Designing a nanobody against a Lactobacillus PTS sugar transporter subunit IIA

How do you grip a surface that is acidic on one side and aromatic on the other? That is the problem posed by this largely helical site on subunit IIA of a Lactobacillus PTS sugar transporter. Burying carboxylates is costly unless they find hydrogen-bond partners, while aromatic rings invite close packing.

The target sequence: MDNFLIVSHGEYAKATLASCEMIAGKLSNVKAIAFKQTMNQDDLLDEIAQTAESFEQVPTIIVDIAGGTPANAALRYYCGYCWRHSSECCITLPTDSS

Our starting nanobody: EVQLVESGGGLVQPGGSLRLSCAASGRIFETSVMGWFRQAPGQEREFVALIYIYGKRTDYSDSAKGRFTISRDNAKNTVYLQMNSLKPEDTGVYFCAARDLRGREYPYWGQGTQVTVSS

The two are predicted to dock like this:
Amino acid sequence: MDNFLIVSHGEYAKATLASCEMIAGKLSNVKAIAFKQTMNQDDLLDEIAQTAESFEQVPTIIVDIAGGTPANAALRYYCGYCWRHSSECCITLPTDSS
Amino acid sequence: EVQLVESGGGLVQPGGSLRLSCAASGRIFETSVMGWFRQAPGQEREFVALIYIYGKRTDYSDSAKGRFTISRDNAKNTVYLQMNSLKPEDTGVYFCAARDLRGREYPYWGQGTQVTVSS
Repeated sequence: MDNFLIVSHGEYAKATLASCEMIAGKLSNVKAIAFKQTMNQDDLLDEIAQTAESFEQVPTIIVDIAGGTPANAALRYYCGYCWRHSSECCITLPTDSS
Repeated sequence: EVQLVESGGGLVQPGGSLRLSCAASGRIFETSVMGWFRQAPGQEREFVALIYIYGKRTDYSDSAKGRFTISRDNAKNTVYLQMNSLKPEDTGVYFCAARDLRGREYPYWGQGTQVTVSS
């Protein structure tokens, strides 16, 4: 079962998930994180890591804007701080230019 | 080589407080989720608290919530556990541990520091 972590600028991801759950019921395979004005990239990385641990497996991270802070934090989560599986970090990154 | 060294344990009365420290060697600290675990005599080692790399997120066991606070000082490569309102059931050896950001298990452990809560 694929698990998804949606990270957006502001509340967009959280609000969208909440609306879907009103209709479809709780989606245990989907979680959302808001990148808020009071946060920096390091704050977001810690939250991504904490939220990702609630899944059985490392989730697919979906972001709202390429090259933004959520995208950069997701890349750091996959590659920059994974010393246990360093070769896997770089292999699993999505390619959007291909 | 990775080294984690705990300190700050001791004998304290019920209701008292202790602050544990864990000094970590070098580069492991910069990229590590740090945790505290404890082991009472005759029991399995149990999770107490963890803190993510930048100290912005933490998790606590049910027994630790509201009484214990984990923190880290990345400039000093040190993680702390402030333990308040101590109870006899908090007695045990407290261990510092480290893992990577995506890890689920802790490959590195300190030698432990004894905490005894007794009247």

Every structure and effect on binding here is a computational call, based on how a model judges the interface, and nothing is measured. Numbering is sequential along each chain, not an antibody scheme. Substitutions are always in the nanobody, and the partners I name for them belong to the target.

At the start, CDR2 lies along the target's acidic helix, from Asp42 to Glu53, while CDR3 reaches Glu53, Tyr77, Tyr78 and Trp83. Each mutant builds on the best design so far.

1. We begin with isoleucine 53 to methionine, arginine 57 to alanine and aspartate 100 to histidine. Predicted affinity is higher than at the start. Position 57 gives up a salt bridge to target Glu47, but its backbone now bonds to Asp46, as that of position 53 still does. His100 rests on Arg84 instead of Trp83. The pose shifts, so credit is hard to assign, and we keep all three.

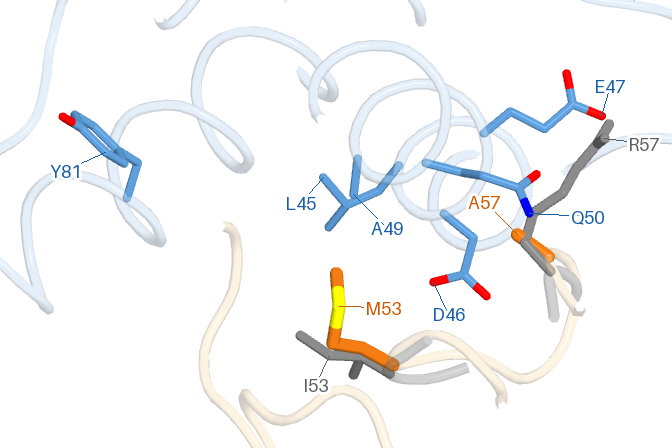
Arginine 57 to alanine and isoleucine 53 to methionine near target Leu45, Asp46 and Glu47, with old side chains gray, new ones orange and the target blue. Here and below, any dashes link polar atoms that lie close in one sampled model; the text counts only contacts that most of the models share.

2. Next come threonine 31 to aspartate, lysine 56 to serine and glycine 103 to serine. This mutant is predicted to bind better. In CDR1, Asp31 gains a salt bridge to target Arg84. Ser56 keeps the lysine's contacts with Asp43 and Asp46, so a positive charge seems unnecessary there, and Ser103 just grazes Glu53. The pose moves again, and all three stay.

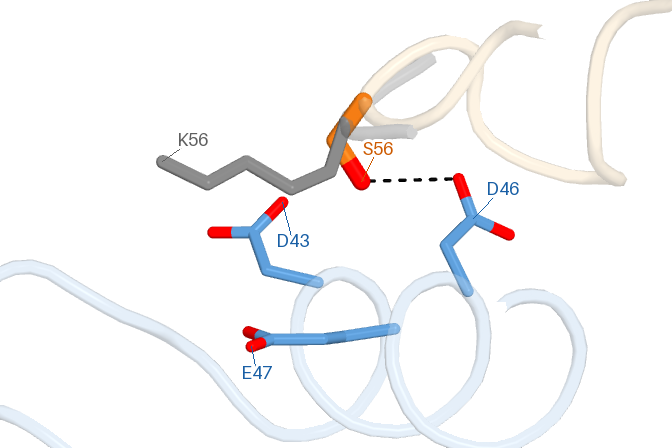
Lysine 56 to serine beside target Asp43, Asp46 and Glu47.

3. Judged against the best design so far, tyrosine 54 to asparagine with arginine 102 to methionine weakens predicted binding. Asn54 gains a hydrogen bond to target Asp43 but loses one to Arg76, along with ring packing on Asp46. Met102 still lies on Tyr77 and Tyr78, yet its side chain cannot donate the arginine's bond to the Tyr78 backbone. Either loss could matter.

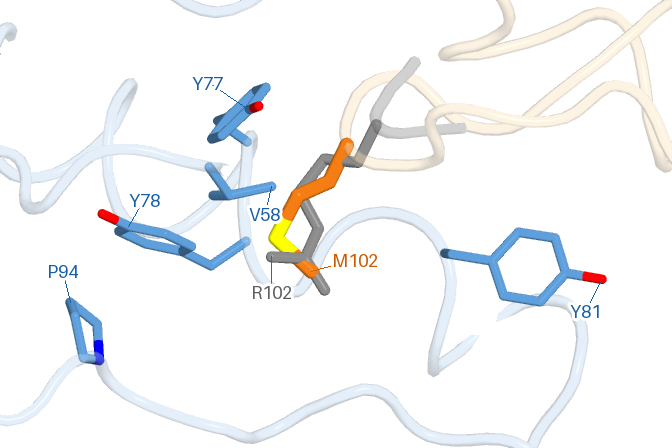
Arginine 102 to methionine near target Val58, Tyr77 and Tyr78.

4. With tyrosine 52 to histidine, methionine 53 to tyrosine and alanine 57 to isoleucine, predicted affinity is far lower. No reliable pose emerges, so we can only reason from what is removed. The nanobody's Tyr52 spans target Asp46, Ala49, Gln50 and Glu53, hydrogen-bonding to the last. Histidine may fall short, or the bulkier neighbours may crowd the helix.

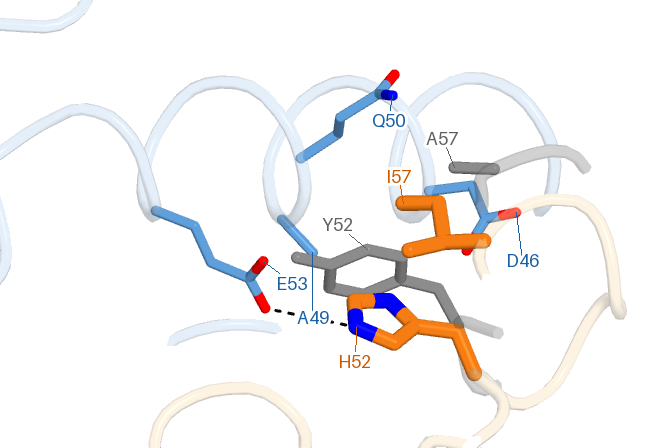
Tyrosine 52 to histidine and alanine 57 to isoleucine near target Asp46, Gln50 and Glu53.

5. Tyrosine 52 to arginine with methionine 53 to glycine is expected to leave the nanobody much less able to bind. Again the model cannot place it confidently. Arginine looks suited to an acidic helix, but lacks tyrosine's broad ring, and glycine removes the methionine's packing on target Leu45.

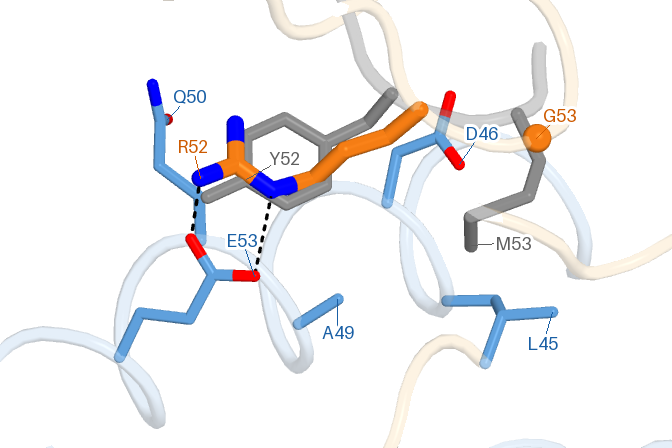
Tyrosine 52 to arginine and methionine 53 to glycine near target Leu45, Asp46 and Glu53.

6. In CDR3, arginine 99 to serine with arginine 104 to glycine sharply diminishes predicted binding, and the pose is uncertain. Arg99 normally forms a salt bridge with target Glu53, while Arg104 bonds to the backbone of Glu53 and Phe55. Removing both plausibly unfastens this end of the helix.

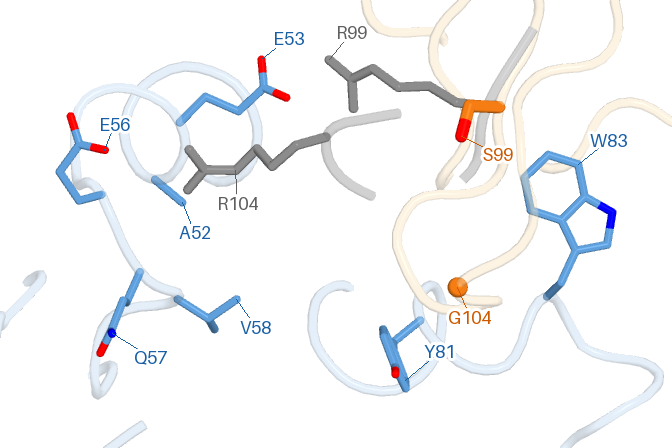
Arginine 104 to glycine and arginine 99 to serine, laid onto the earlier pose near target Glu53 and Glu56.

7. For tyrosine 54 to tryptophan, glycine 55 to alanine and arginine 99 to isoleucine, computed affinity is far lower, with no dependable pose. The salt bridge to target Glu53 is again impossible. Added bulk might also disturb the CDR2 turn, whose backbone bonds to Asp46.

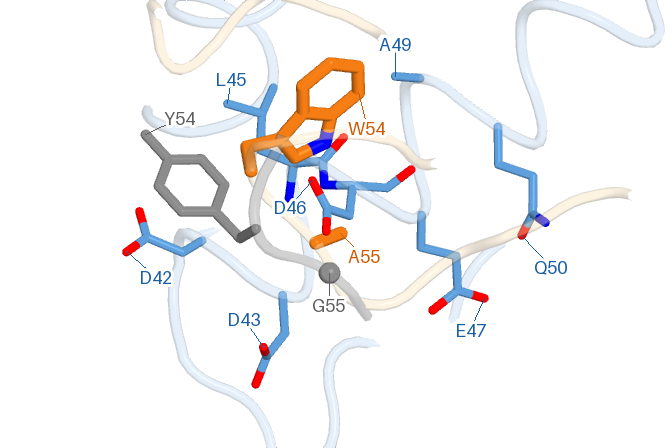
Tyrosine 54 to tryptophan and glycine 55 to alanine, laid onto the earlier pose near target Asp42 and Asp46.

8. Isoleucine 28 to threonine, tyrosine 54 to phenylalanine and leucine 101 to isoleucine are predicted to leave binding about the same. Phe54 loses the hydroxyl's bond to target Arg76 but still covers Asp42 and Asp46, suggesting that the hydroxyl is dispensable. Ile101 keeps Tyr77 and loses Gly80, while Thr28 brushes Tyr81 and Arg84. We carry none forward.

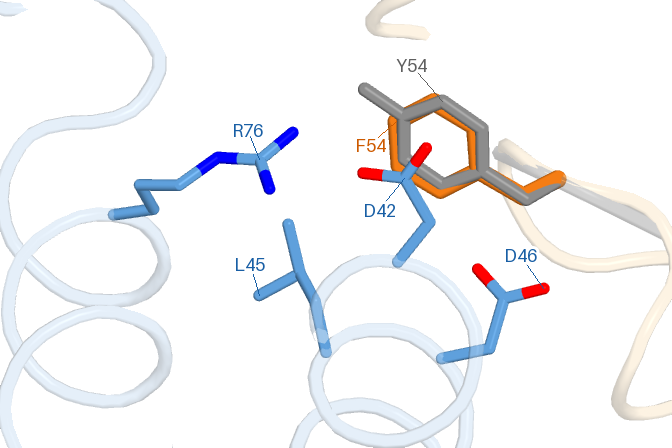
Tyrosine 54 to phenylalanine beside target Asp42, Asp46 and Arg76.

9. Leucine 50 to isoleucine with serine 56 to glycine greatly reduces predicted binding and leaves no trustworthy pose. Ser56 sits against target Asp43 and Asp46, and glycine may loosen that turn. Leu50 has no steady partner, so contacts cannot tell us its part.

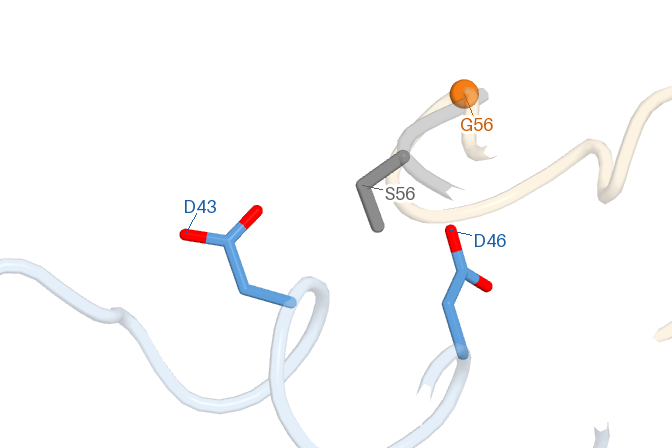
Serine 56 to glycine beside target Asp43 and Asp46.

10. With serine 32 to tyrosine and tyrosine 54 to phenylalanine, predicted affinity is higher. The contacts do not explain this. Position 32 has no steady partner before or after, Phe54 keeps its packing without the bond to target Arg76, and the nanobody's Arg104 loses its bonds to the target backbone. We keep both substitutions.

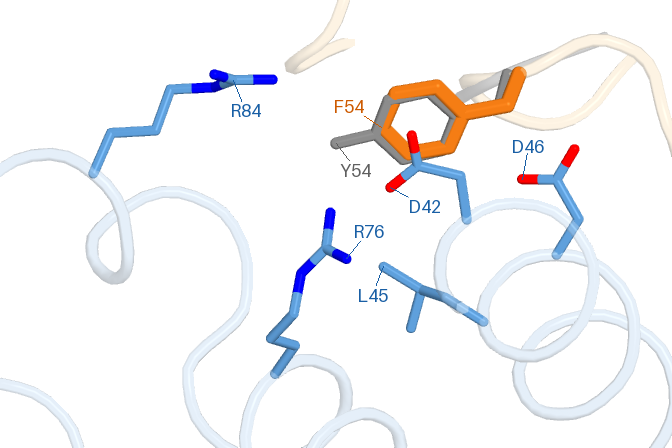
Tyrosine 54 to phenylalanine near target Asp42, Leu45, Asp46 and Arg76.

11. The mutant with tyrosine 52 to leucine and arginine 104 to proline is expected to be far less able to bind. Leu52 still touches target Asp46 and Gln50, but loses Ala49 and the hydrogen bond to Glu53. Arg104 was only skimming Glu56, which points toward the tyrosine, although proline could also distort CDR3.

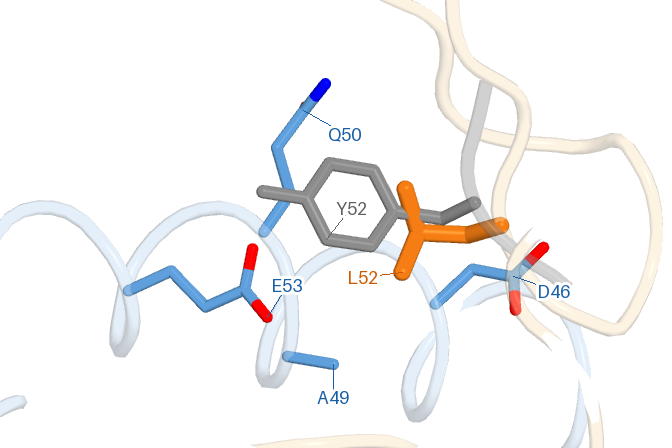
Tyrosine 52 to leucine near target Asp46, Ala49, Gln50 and Glu53.

12. Isoleucine 28 to threonine with arginine 99 to glycine strongly diminishes predicted binding, with no convincing pose. Ile28 was resting on target Arg84, but threonine was tolerated in mutant 8. The lost salt bridge to Glu53 is the likelier cause.

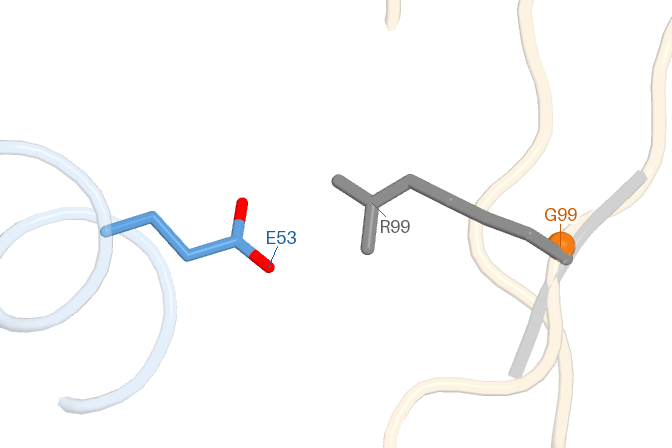
Arginine 99 to glycine, laid onto the earlier pose beside target Glu53.

13. Now take methionine 53 to phenylalanine, phenylalanine 54 to arginine and serine 56 to asparagine. Modelled affinity is far lower, and the pose unresolved. The original residues fit against target Leu45, Asp42, Asp43 and Asp46. Reshaping all three may disrupt that fit more than a positive charge can repay.

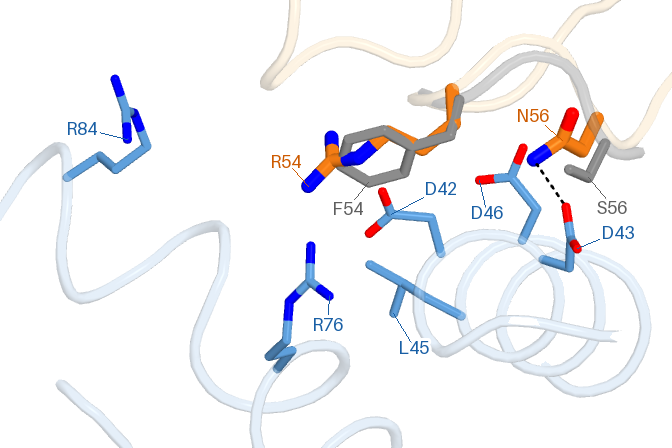
Phenylalanine 54 to arginine and serine 56 to asparagine near target Asp42, Asp43 and Asp46.

14. Arginine 99 to threonine with arginine 102 to lysine is predicted to leave the nanobody much less able to bind. No pose is secure. Lysine preserves the charge at 102, though perhaps not the bond to target Tyr78. Threonine cannot form a salt bridge with Glu53, a loss shared by every mutant at 99.

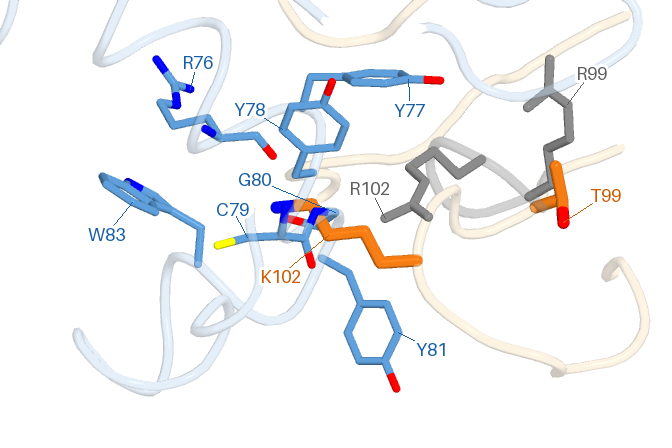
Arginine 102 to lysine and arginine 99 to threonine, laid onto the earlier pose near target Tyr77 and Tyr78.

15. Histidine 100 to aspartate with arginine 102 to serine improves predicted binding. The pose shifts, and the restored Asp100 leaves target Tyr81 to pack on and hydrogen-bond with Trp83. Position 102 leaves Tyr77 and Tyr78, and the serine bonds to Trp83, Arg84 and, through backbone, His85. The nanobody's Arg104 regains its backbone partners, while its Asp31 loses the salt bridge. The new polar network plausibly outweighs that loss, and both substitutions stay.

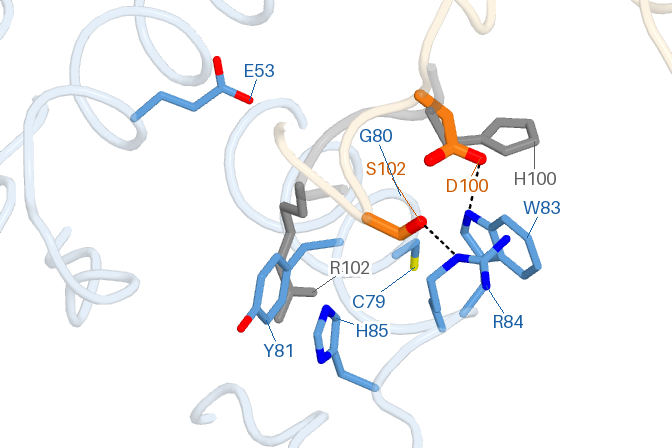
Arginine 102 to serine and histidine 100 to aspartate near target Trp83, Arg84 and His85.

16. With leucine 101 to phenylalanine and serine 102 to tyrosine, predicted affinity is lower. Phe101 keeps target Tyr77 and trades Gly80 for Ala49. Tyr102 lies against Gly80, Tyr81 and Arg84 but makes none of the serine's hydrogen bonds. Extra ring surface seems a poor exchange for them.

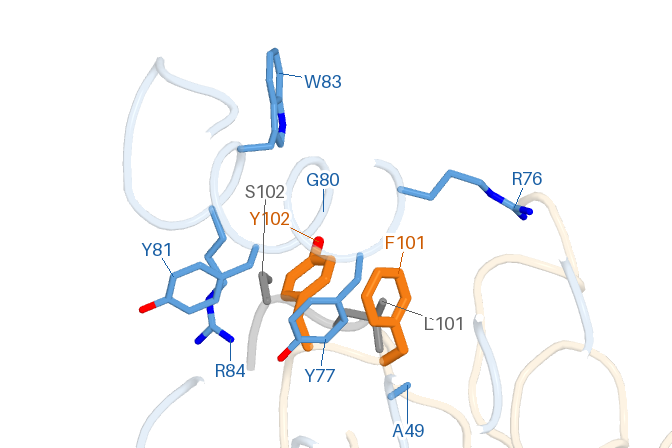
Serine 102 to tyrosine and leucine 101 to phenylalanine near target Tyr77, Tyr81 and Arg84.

17. Phenylalanine 54 to methionine with arginine 104 to asparagine is expected to leave the nanobody less able to bind. Met54 retains the contacts with target Asp42 and Asp46, though a flexible chain may cover them less well. The shorter Asn104 loses the bonds to the Glu53 and Phe55 backbone. We cannot separate the two effects.

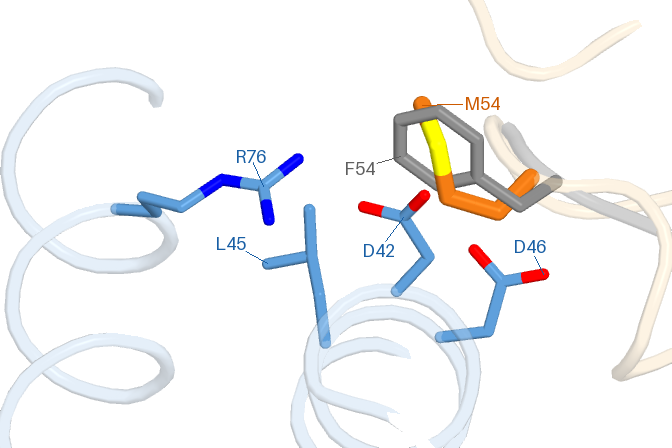
Phenylalanine 54 to methionine beside target Asp42, Leu45 and Asp46.

18. Together, alanine 57 to serine, leucine 101 to isoleucine and serine 102 to arginine diminish predicted binding. Ser57 adds a bond to target Gln50, and Ile101 loses Gly80. Arg102 returns to Tyr77 and Tyr78, abandoning the serine's network. New salt bridges from CDR1 to target Arg84 apparently do not compensate.

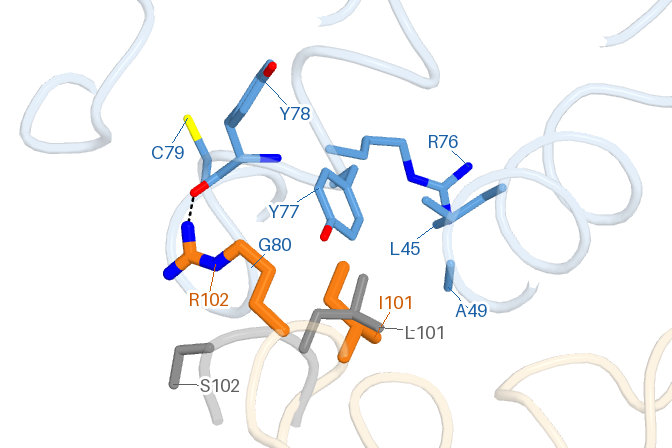
Serine 102 to arginine and leucine 101 to isoleucine near target Tyr77 and Tyr78, with the old binder laid onto the new pose.

19. For serine 102 to alanine with arginine 104 to glutamate, computed affinity is lower. Ala102 retains only packing on target Arg84, as we might expect without the hydroxyl. Glu104 finds no steady partner and may be repelled by Glu53 and Glu56.

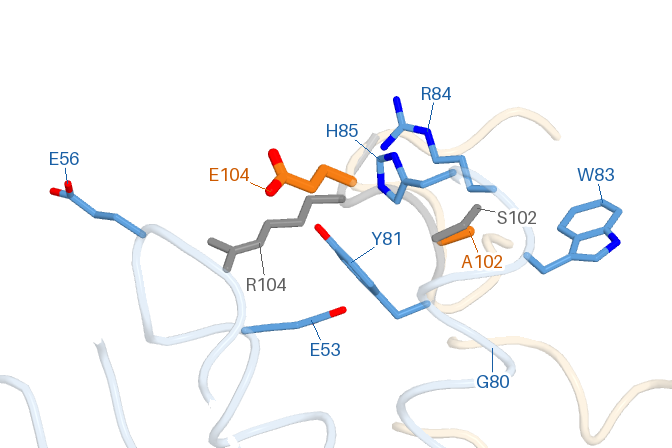
Serine 102 to alanine and arginine 104 to glutamate near target Glu53, Trp83 and Arg84.

The best design overall is mutant 15, which builds on mutants 1, 2 and 10. It has a confidently modelled interface and is predicted to bind far better than the start.

Its sequence: EVQLVESGGGLVQPGGSLRLSCAASGRIFEDYVMGWFRQAPGQEREFVALIYMFGSATDYSDSAKGRFTISRDNAKNTVYLQMNSLKPEDTGVYFCAARDLSSREYPYWGQGTQVTVSS

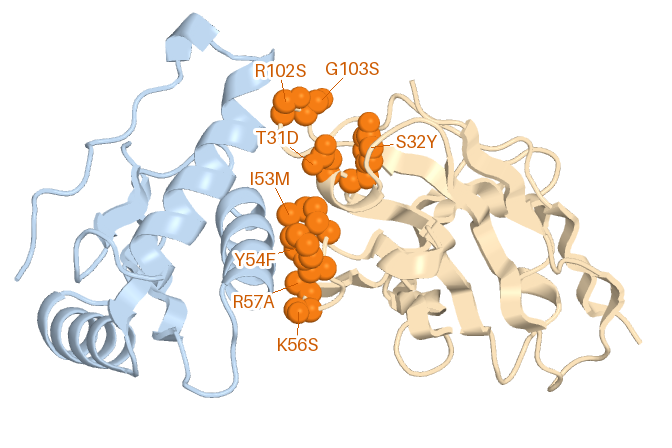
The final complex, with the target pale blue, the nanobody pale orange and side chains that differ from the start as orange spheres.

So what does this target want? Because substitutions came in groups, each preference is an inference. Along the acidic helix, the predictions favor a CDR2 turn whose backbone, from 53 to 56, bonds to target Asp46. They favor methionine at 53 against Leu45, phenylalanine or tyrosine at 54, and small residues from 55 to 57, including serine at 56. Target Glu53 appears to need both the hydrogen bond from Tyr52 and the salt bridge from Arg99.

In the rest of CDR3, the predictions favor aspartate at 100 and serine at 102 for bonding around target Trp83 and Arg84, leucine at 101 against Tyr77, and arginine at 104 to reach the target backbone. They argue against replacing Tyr52 or Arg99, crowding the CDR2 turn, losing the serine at 102, or adding positive charge simply because the helix is acidic.